# Nanobody replacements against a YCII-related domain-containing protein

Target, from the Terrabacteria group: MGQYLLSTHASSGGRPEGAPSSPEEMQEFMGRVMALEAEMEETRTFVFGGALAGPDAATVVKDNSGEAILTDGPYIEAKEHIAGFYIINAADLDEALGWGRKVAAATNHSIEVRPFHATGKVADHMPAASD

Starting nanobody: EVQLLESGGGEVQPGGSLRLSCAASGFTISSYDMSWYRQAPGKQREWVSTIDTDGRTEYAESVKGRFTISRDNAKNTLYLQMSSLRAEDTAVYYCARELKYHLPLVSFGIPDVWGQGTLVTVKP

Backbone model:
Amino acid sequence: MGQYLLSTHASSGGRPEGAPSSPEEMQEFMGRVMALEAEMEETRTFVFGGALAGPDAATVVKDNSGEAILTDGPYIEAKEHIAGFYIINAADLDEALGWGRKVAAATNHSIEVRPFHATGKVADHMPAASD
Amino acid sequence: EVQLLESGGGEVQPGGSLRLSCAASGFTISSYDMSWYRQAPGKQREWVSTIDTDGRTEYAESVKGRFTISRDNAKNTLYLQMSSLRAEDTAVYYCARELKYHLPLVSFGIPDVWGQGTLVTVKP
């Protein structure tokens, strides 16, 4: 059992292919995704999900001797940036890829599946105390 | 009460230029993403360009470098400057107001208000 990040990426500019283009298509899209999310919840697969604002809304923060330095824009300039995600539970990568395919089909987007090494808080991963 | 009214269409020679206007009433265009679409005879309506609330612009590949979308927030008016026009640009041009949706995994816009269209004819 492990956790996996399923993510979408978007480029700057251009209209995404496969997006709903009418209120009716939106309702069908919502229905497909809600049904998939219900399946994930029933099997304890769903952990969390979100949509990110674009990279122009990003700010990099550094500490310089107690003073914050703020730099507008994303940490790295790239052609594509993470746009949205799910975090899921899966027994192994094969199961996670199976969920990735279902999400890709329901959303008509390419889905990157990447395992987590660890999740939660640092305290959750502390070595057992000596004795 | 919410309305979009296009104007500025007409006949033009290949290589010519036109500027389309879209007057908005009943809402403030600076609060919405605004787009141009076009529909050639016998074809489906296709997206041309969008300007978002922050002023960022996007263009379909077929018009990039030739068309420029802009707006005048004081006049509540959207524009499409078309240059280097070609026969394949002949179409009825529509402006549209977009509603944005932010859902896990995906974000997108959906047109919810359309104008009646203005015809652009590029002569053979």

The site comprised a target loop running from G13 to S22, helical residues including M26 and F29, and strand residues including T8, G50 and Y86. The binder engaged it mainly through CDR3, where every replacement lay. Numbering is sequential along each chain and follows no antibody scheme.

All structures and outcomes were computed, not measured. Each design was compared with the template, the best design up to that point.

## L105->I

Binder L105 rested against target T8, F85 and Y86, with backbone hydrogen bonds to T8 and G50. The complex bearing L105->I was predicted to be about as tight as that of the template, which was retained. Isoleucine kept these interactions and also reached target V103, T107 and I111, apparently without net benefit.

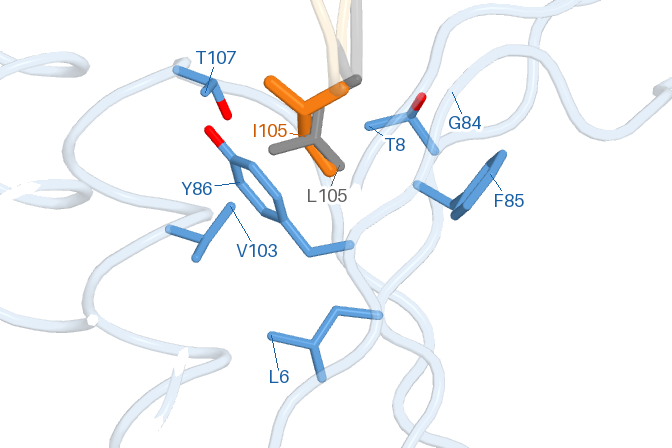
L105->I near target T8, F85 and Y86, with the old side chain gray, the new one orange and target residues blue. In every panel, a dashed line is a polar contact in that particular model; the description keeps to bonds found in a majority of the models.

## L103->N

Binder L103 touched target F29 and M30. According to the prediction, L103->N made the binder far worse at holding the target. No reliable pose emerged, but a polar amide probably suited this hydrophobic patch poorly.

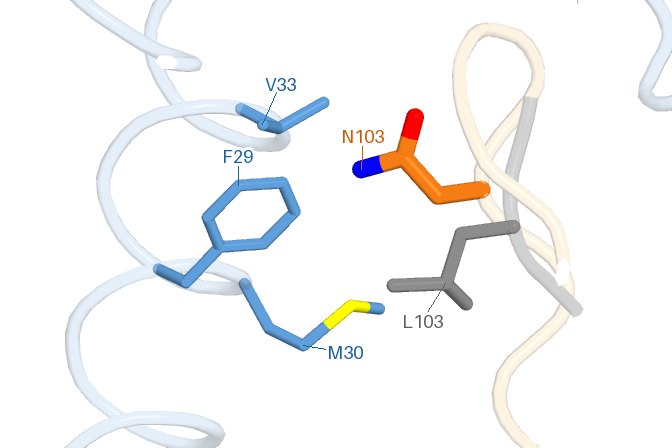
L103->N beside target F29, M30 and V33.

## Y101->G

Binder Y101 lay against target M26. With Y101->G, predicted binding weakened. The design could not be placed with confidence; removing the ring may have left the methionine uncovered and loosened CDR3.

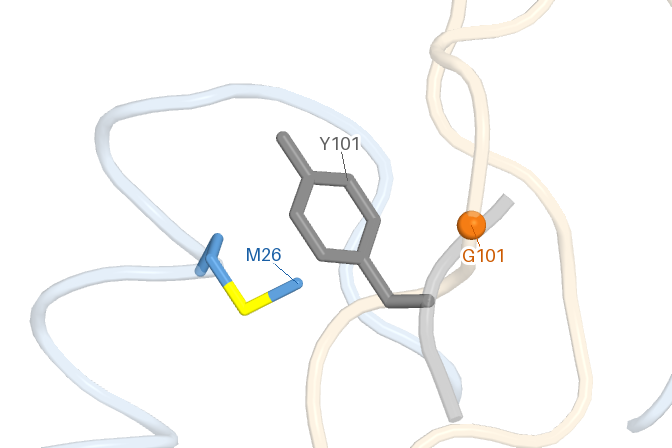
Y101->G laid onto the template's pose, with target M26.

## P104->L

Binder P104 sat against target strand residues G49, G50 and Y86. For P104->L, the predicted outcome was a large loss of affinity. The binding geometry was uncertain, though proline's compact, rigid ring may have been needed to fit this surface.

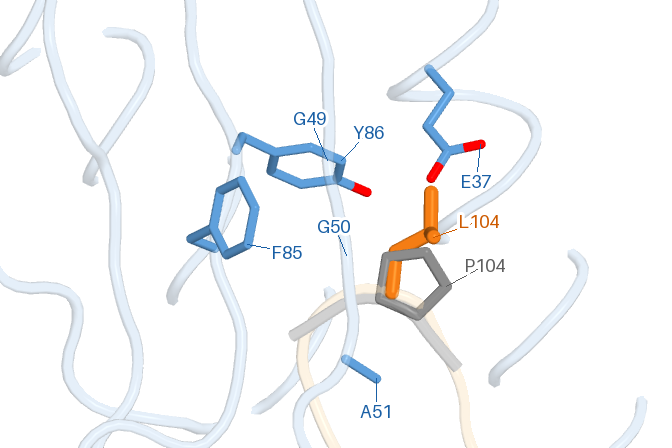
P104->L near target G49, G50 and Y86.

## I110->V

Binder I110 contacted target P20, S21, S22, P23 and M26. The complex bearing I110->V was predicted to be tighter, and this design became the template. Valine kept target S22, P23 and M26, while binder P111 now met target S21. The shorter side chain may have let the neighboring proline settle against the target loop.

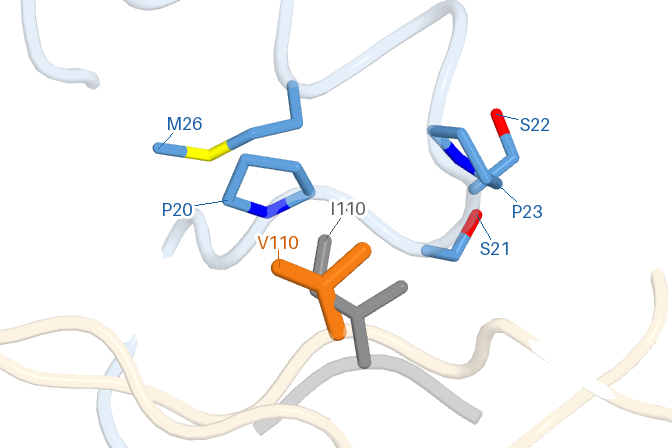
I110->V with target P20 through P23 and M26.

## S107->V

Binder S107 only grazed target P16 and A51. In the prediction, S107->V left the binder worse at holding the target. Valine brushed A51 alone; binder F108 gained target H109, but binder P104 lost target Y86. A branched side chain here may have shifted CDR3 while adding little packing of its own.

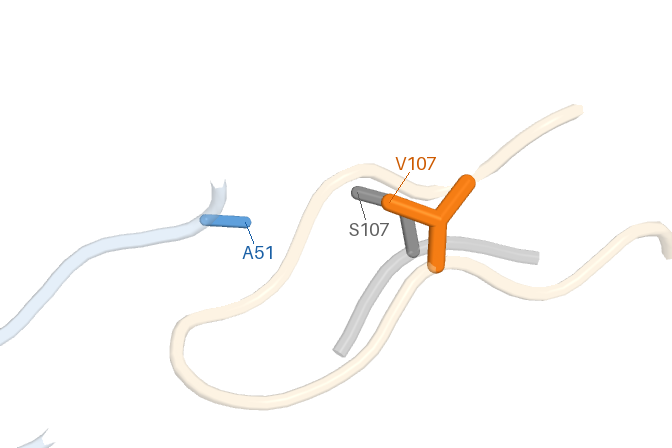
S107->V beside target A51.

## V106->M

Binder V106 touched target F29 and H109. With V106->M, modelled binding improved, and the replacement joined V110 in the template. Methionine kept both contacts and added target P16 and T107, while binder F108 also gained P16. Its longer, flexible chain probably bridged the target's loop and helices, outweighing contacts lost between binder L103 and target F29 and between binder L105 and target S7.

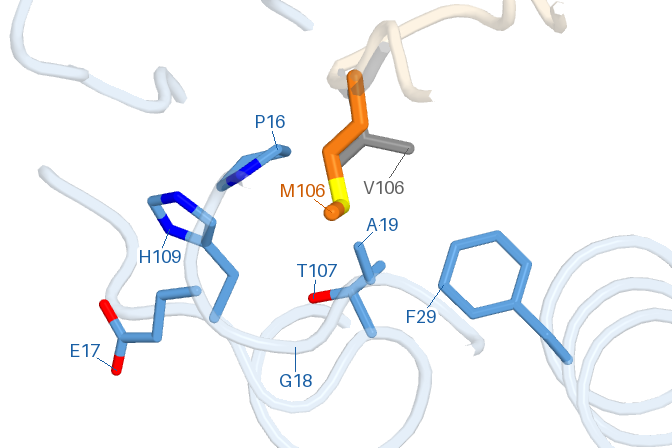
V106->M among target P16, F29, T107 and H109.

## F108->M

Binder F108 nestled among target P16, A19, P20, M26 and F29. A loss of affinity was predicted for F108->M. Methionine no longer reached P16 or A19, binder M106 also lost P16, and the backbone hydrogen bond from binder G109 to target R15 disappeared. The broad aromatic ring probably supported the target loop better.

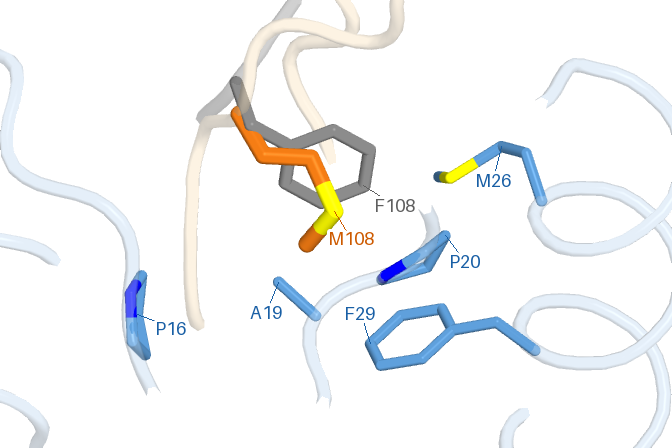
F108->M among target P16, A19, P20, M26 and F29.

## P111->N

Binder P111 leaned on target S21. The complex bearing P111->N was expected to be far looser than the template's. Asparagine only skimmed target S21 and P23. In the binder framework, Y37 lost its hydrogen bond to target R15 and W47 lost target G14 and R15, suggesting that proline's rigidity helped align a wider area.

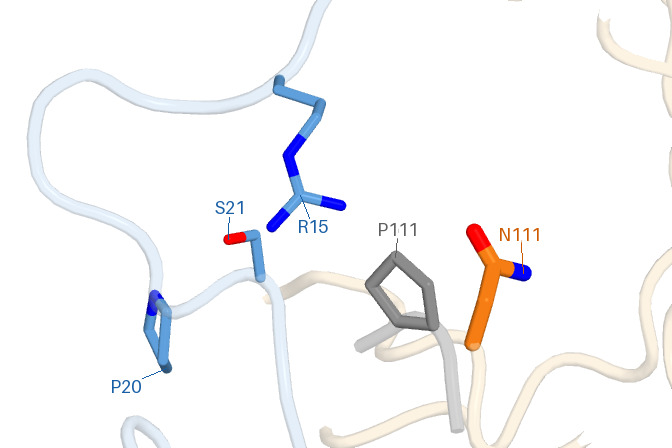
P111->N near target R15, P20 and S21.

## V110->L

Binder V110 contacted target S22, P23 and M26. According to the prediction, V110->L made the binder much worse at holding the target. Leucine exchanged P23 for S21, and binder M106, F108 and P111 lost target T107, F29 and S21, respectively. Its extra length and different branching probably displaced its neighbors.

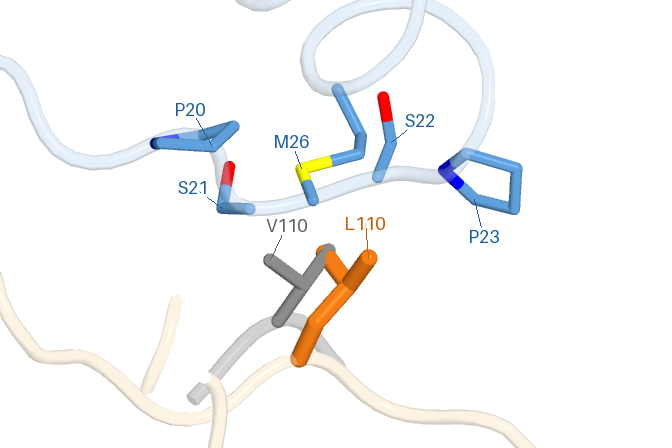
V110->L with target P20 through P23 and M26.

## P104->A

Binder P104 still lay against target G49, G50 and Y86. With P104->A, computed binding weakened sharply. Alanine kept only Y86, and gains elsewhere, including a backbone hydrogen bond between binder L105 and target G84, did not compensate. Since both larger and smaller residues fared badly, proline's shape and backbone constraint probably mattered.

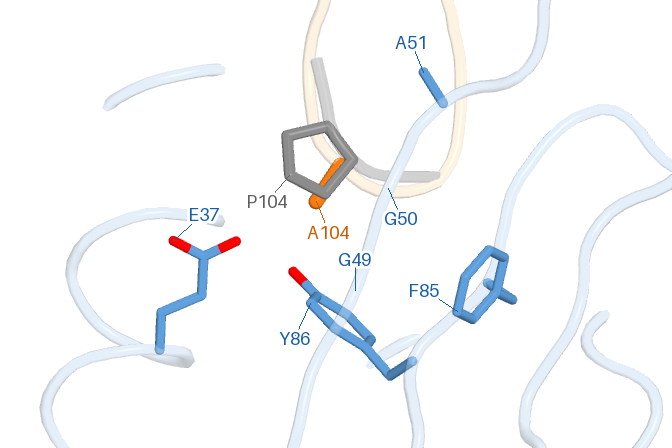
P104->A near target G49, G50 and Y86.

## L105->W

Binder L105 packed against target T8, F85 and Y86. The predicted outcome of L105->W was a large drop in affinity. No dependable pose was obtained; the indole was probably too bulky for a space that accepted leucine or isoleucine.

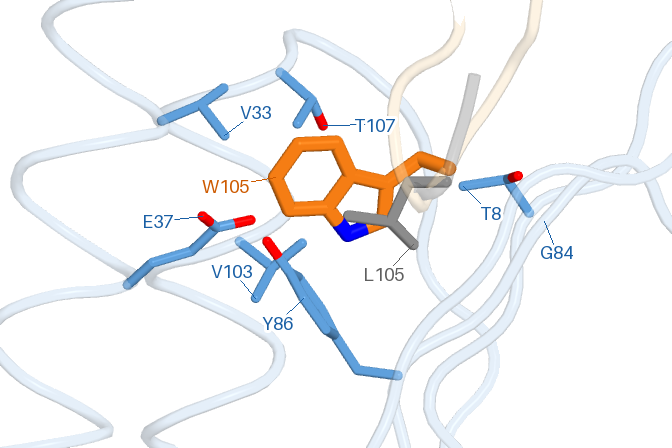
L105->W among target T8, V33, Y86 and T107.

## M106->I

Binder M106 spanned target P16, F29, T107 and H109. The complex bearing M106->I was predicted to be looser than the template's. Isoleucine touched only F29 and H109, as valine had, and binder F108 lost target P16. Reach therefore seemed to matter beyond hydrophobicity alone.

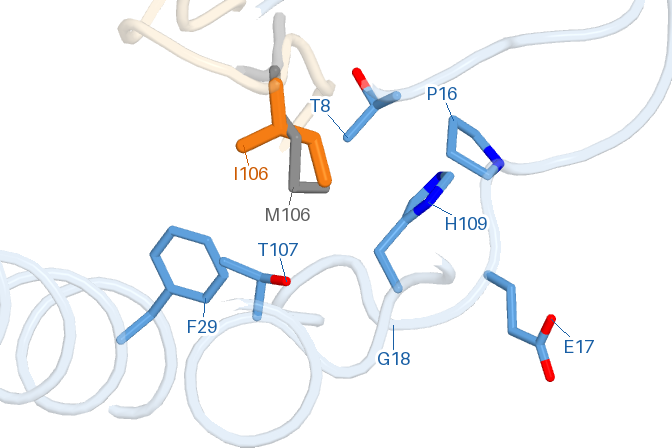
M106->I among target P16, F29, T107 and H109.

## L105->Y

Besides touching target T8, F85 and Y86, binder L105 paired its backbone with that of target G50. In the prediction, L105->Y left the binder far less able to hold the target. Tyrosine packed against target F29, V33, Y86 and T107, keeping the hydrogen bond to T8 but losing that to G50. Binder M106 lost target F29 and T107, suggesting that the ring crowded its neighbor and shifted the backbone.

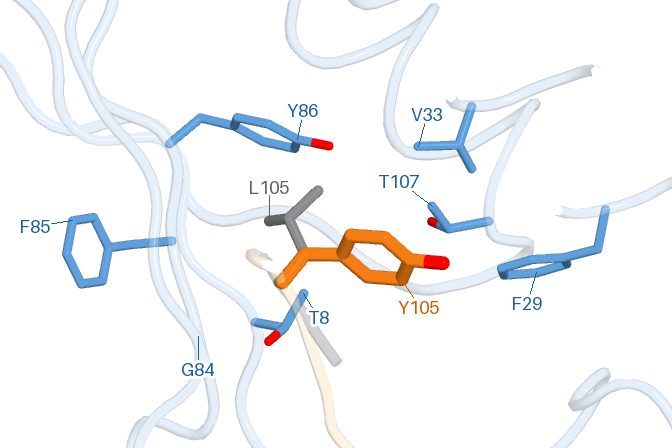
L105->Y among target T8, F29, V33, Y86 and T107.

## P111->V

In the template, binder P111 touched target S21. With P111->V, predicted binding weakened greatly. Valine made only glancing contact with target S21, S22 and P23, and binder W47 again lost target G14 and R15. Similar results from polar and nonpolar replacements pointed to the missing proline ring as the cause.

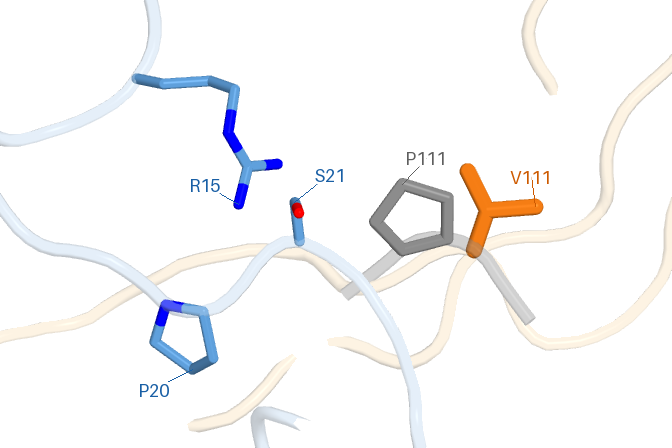
P111->V near target R15, P20 and S21.

## Y101->I

Binder Y101 rested on target M26. For Y101->I, a large loss of affinity was predicted. Isoleucine still touched M26, although binder P111 lost target S21. Tyrosine may have suited the methionine better, but the contacts did not explain the size of the loss.

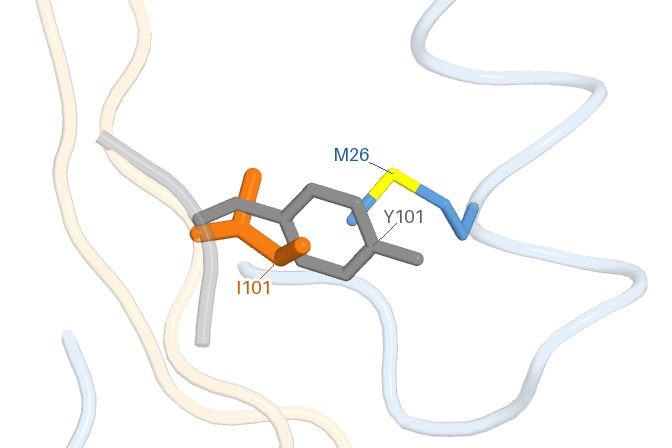
Y101->I beside target M26.

## The design bearing I110->V and V106->M

The best design overall: EVQLLESGGGEVQPGGSLRLSCAASGFTISSYDMSWYRQAPGKQREWVSTIDTDGRTEYAESVKGRFTISRDNAKNTLYLQMSSLRAEDTAVYYCARELKYHLPLMSFGVPDVWGQGTLVTVKP

With these two replacements, it was predicted to bind far better than the starting nanobody, and its interface was modelled with moderate confidence.

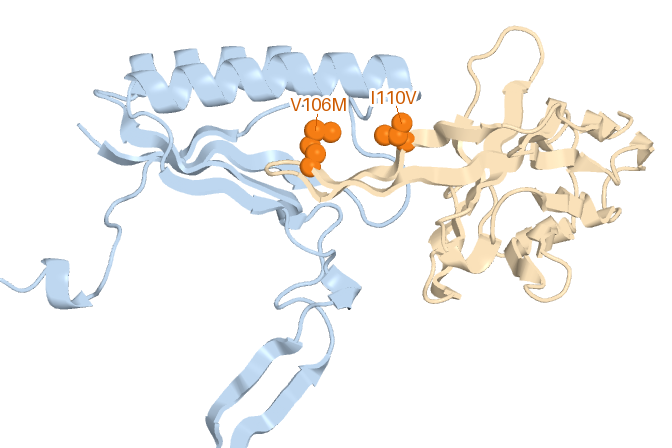
The final complex, with the target pale blue, the binder pale orange and the replaced side chains as orange spheres.

The predictions favored a largely hydrophobic, closely fitted CDR3. Against the target strands, they preferred proline at binder position 104 and leucine or isoleucine at 105, with backbone hydrogen bonds to target T8 and G50. Against the target's helices and loop, they preferred binder tyrosine at 101, leucine at 103, a long, flexible methionine at 106 and phenylalanine at 108. A small serine at binder position 107, compact valine at 110 and proline at 111 completed the fit. Binder Y37, W47 and E98 engaged target R15, the last through a salt bridge, but were not varied.

In the binder, the predictions disfavored replacing either proline, removing the rings at 101 or 108, or introducing a polar amide at 103, large aromatics at 105, β-branched residues at 106 or 107, or leucine at 110.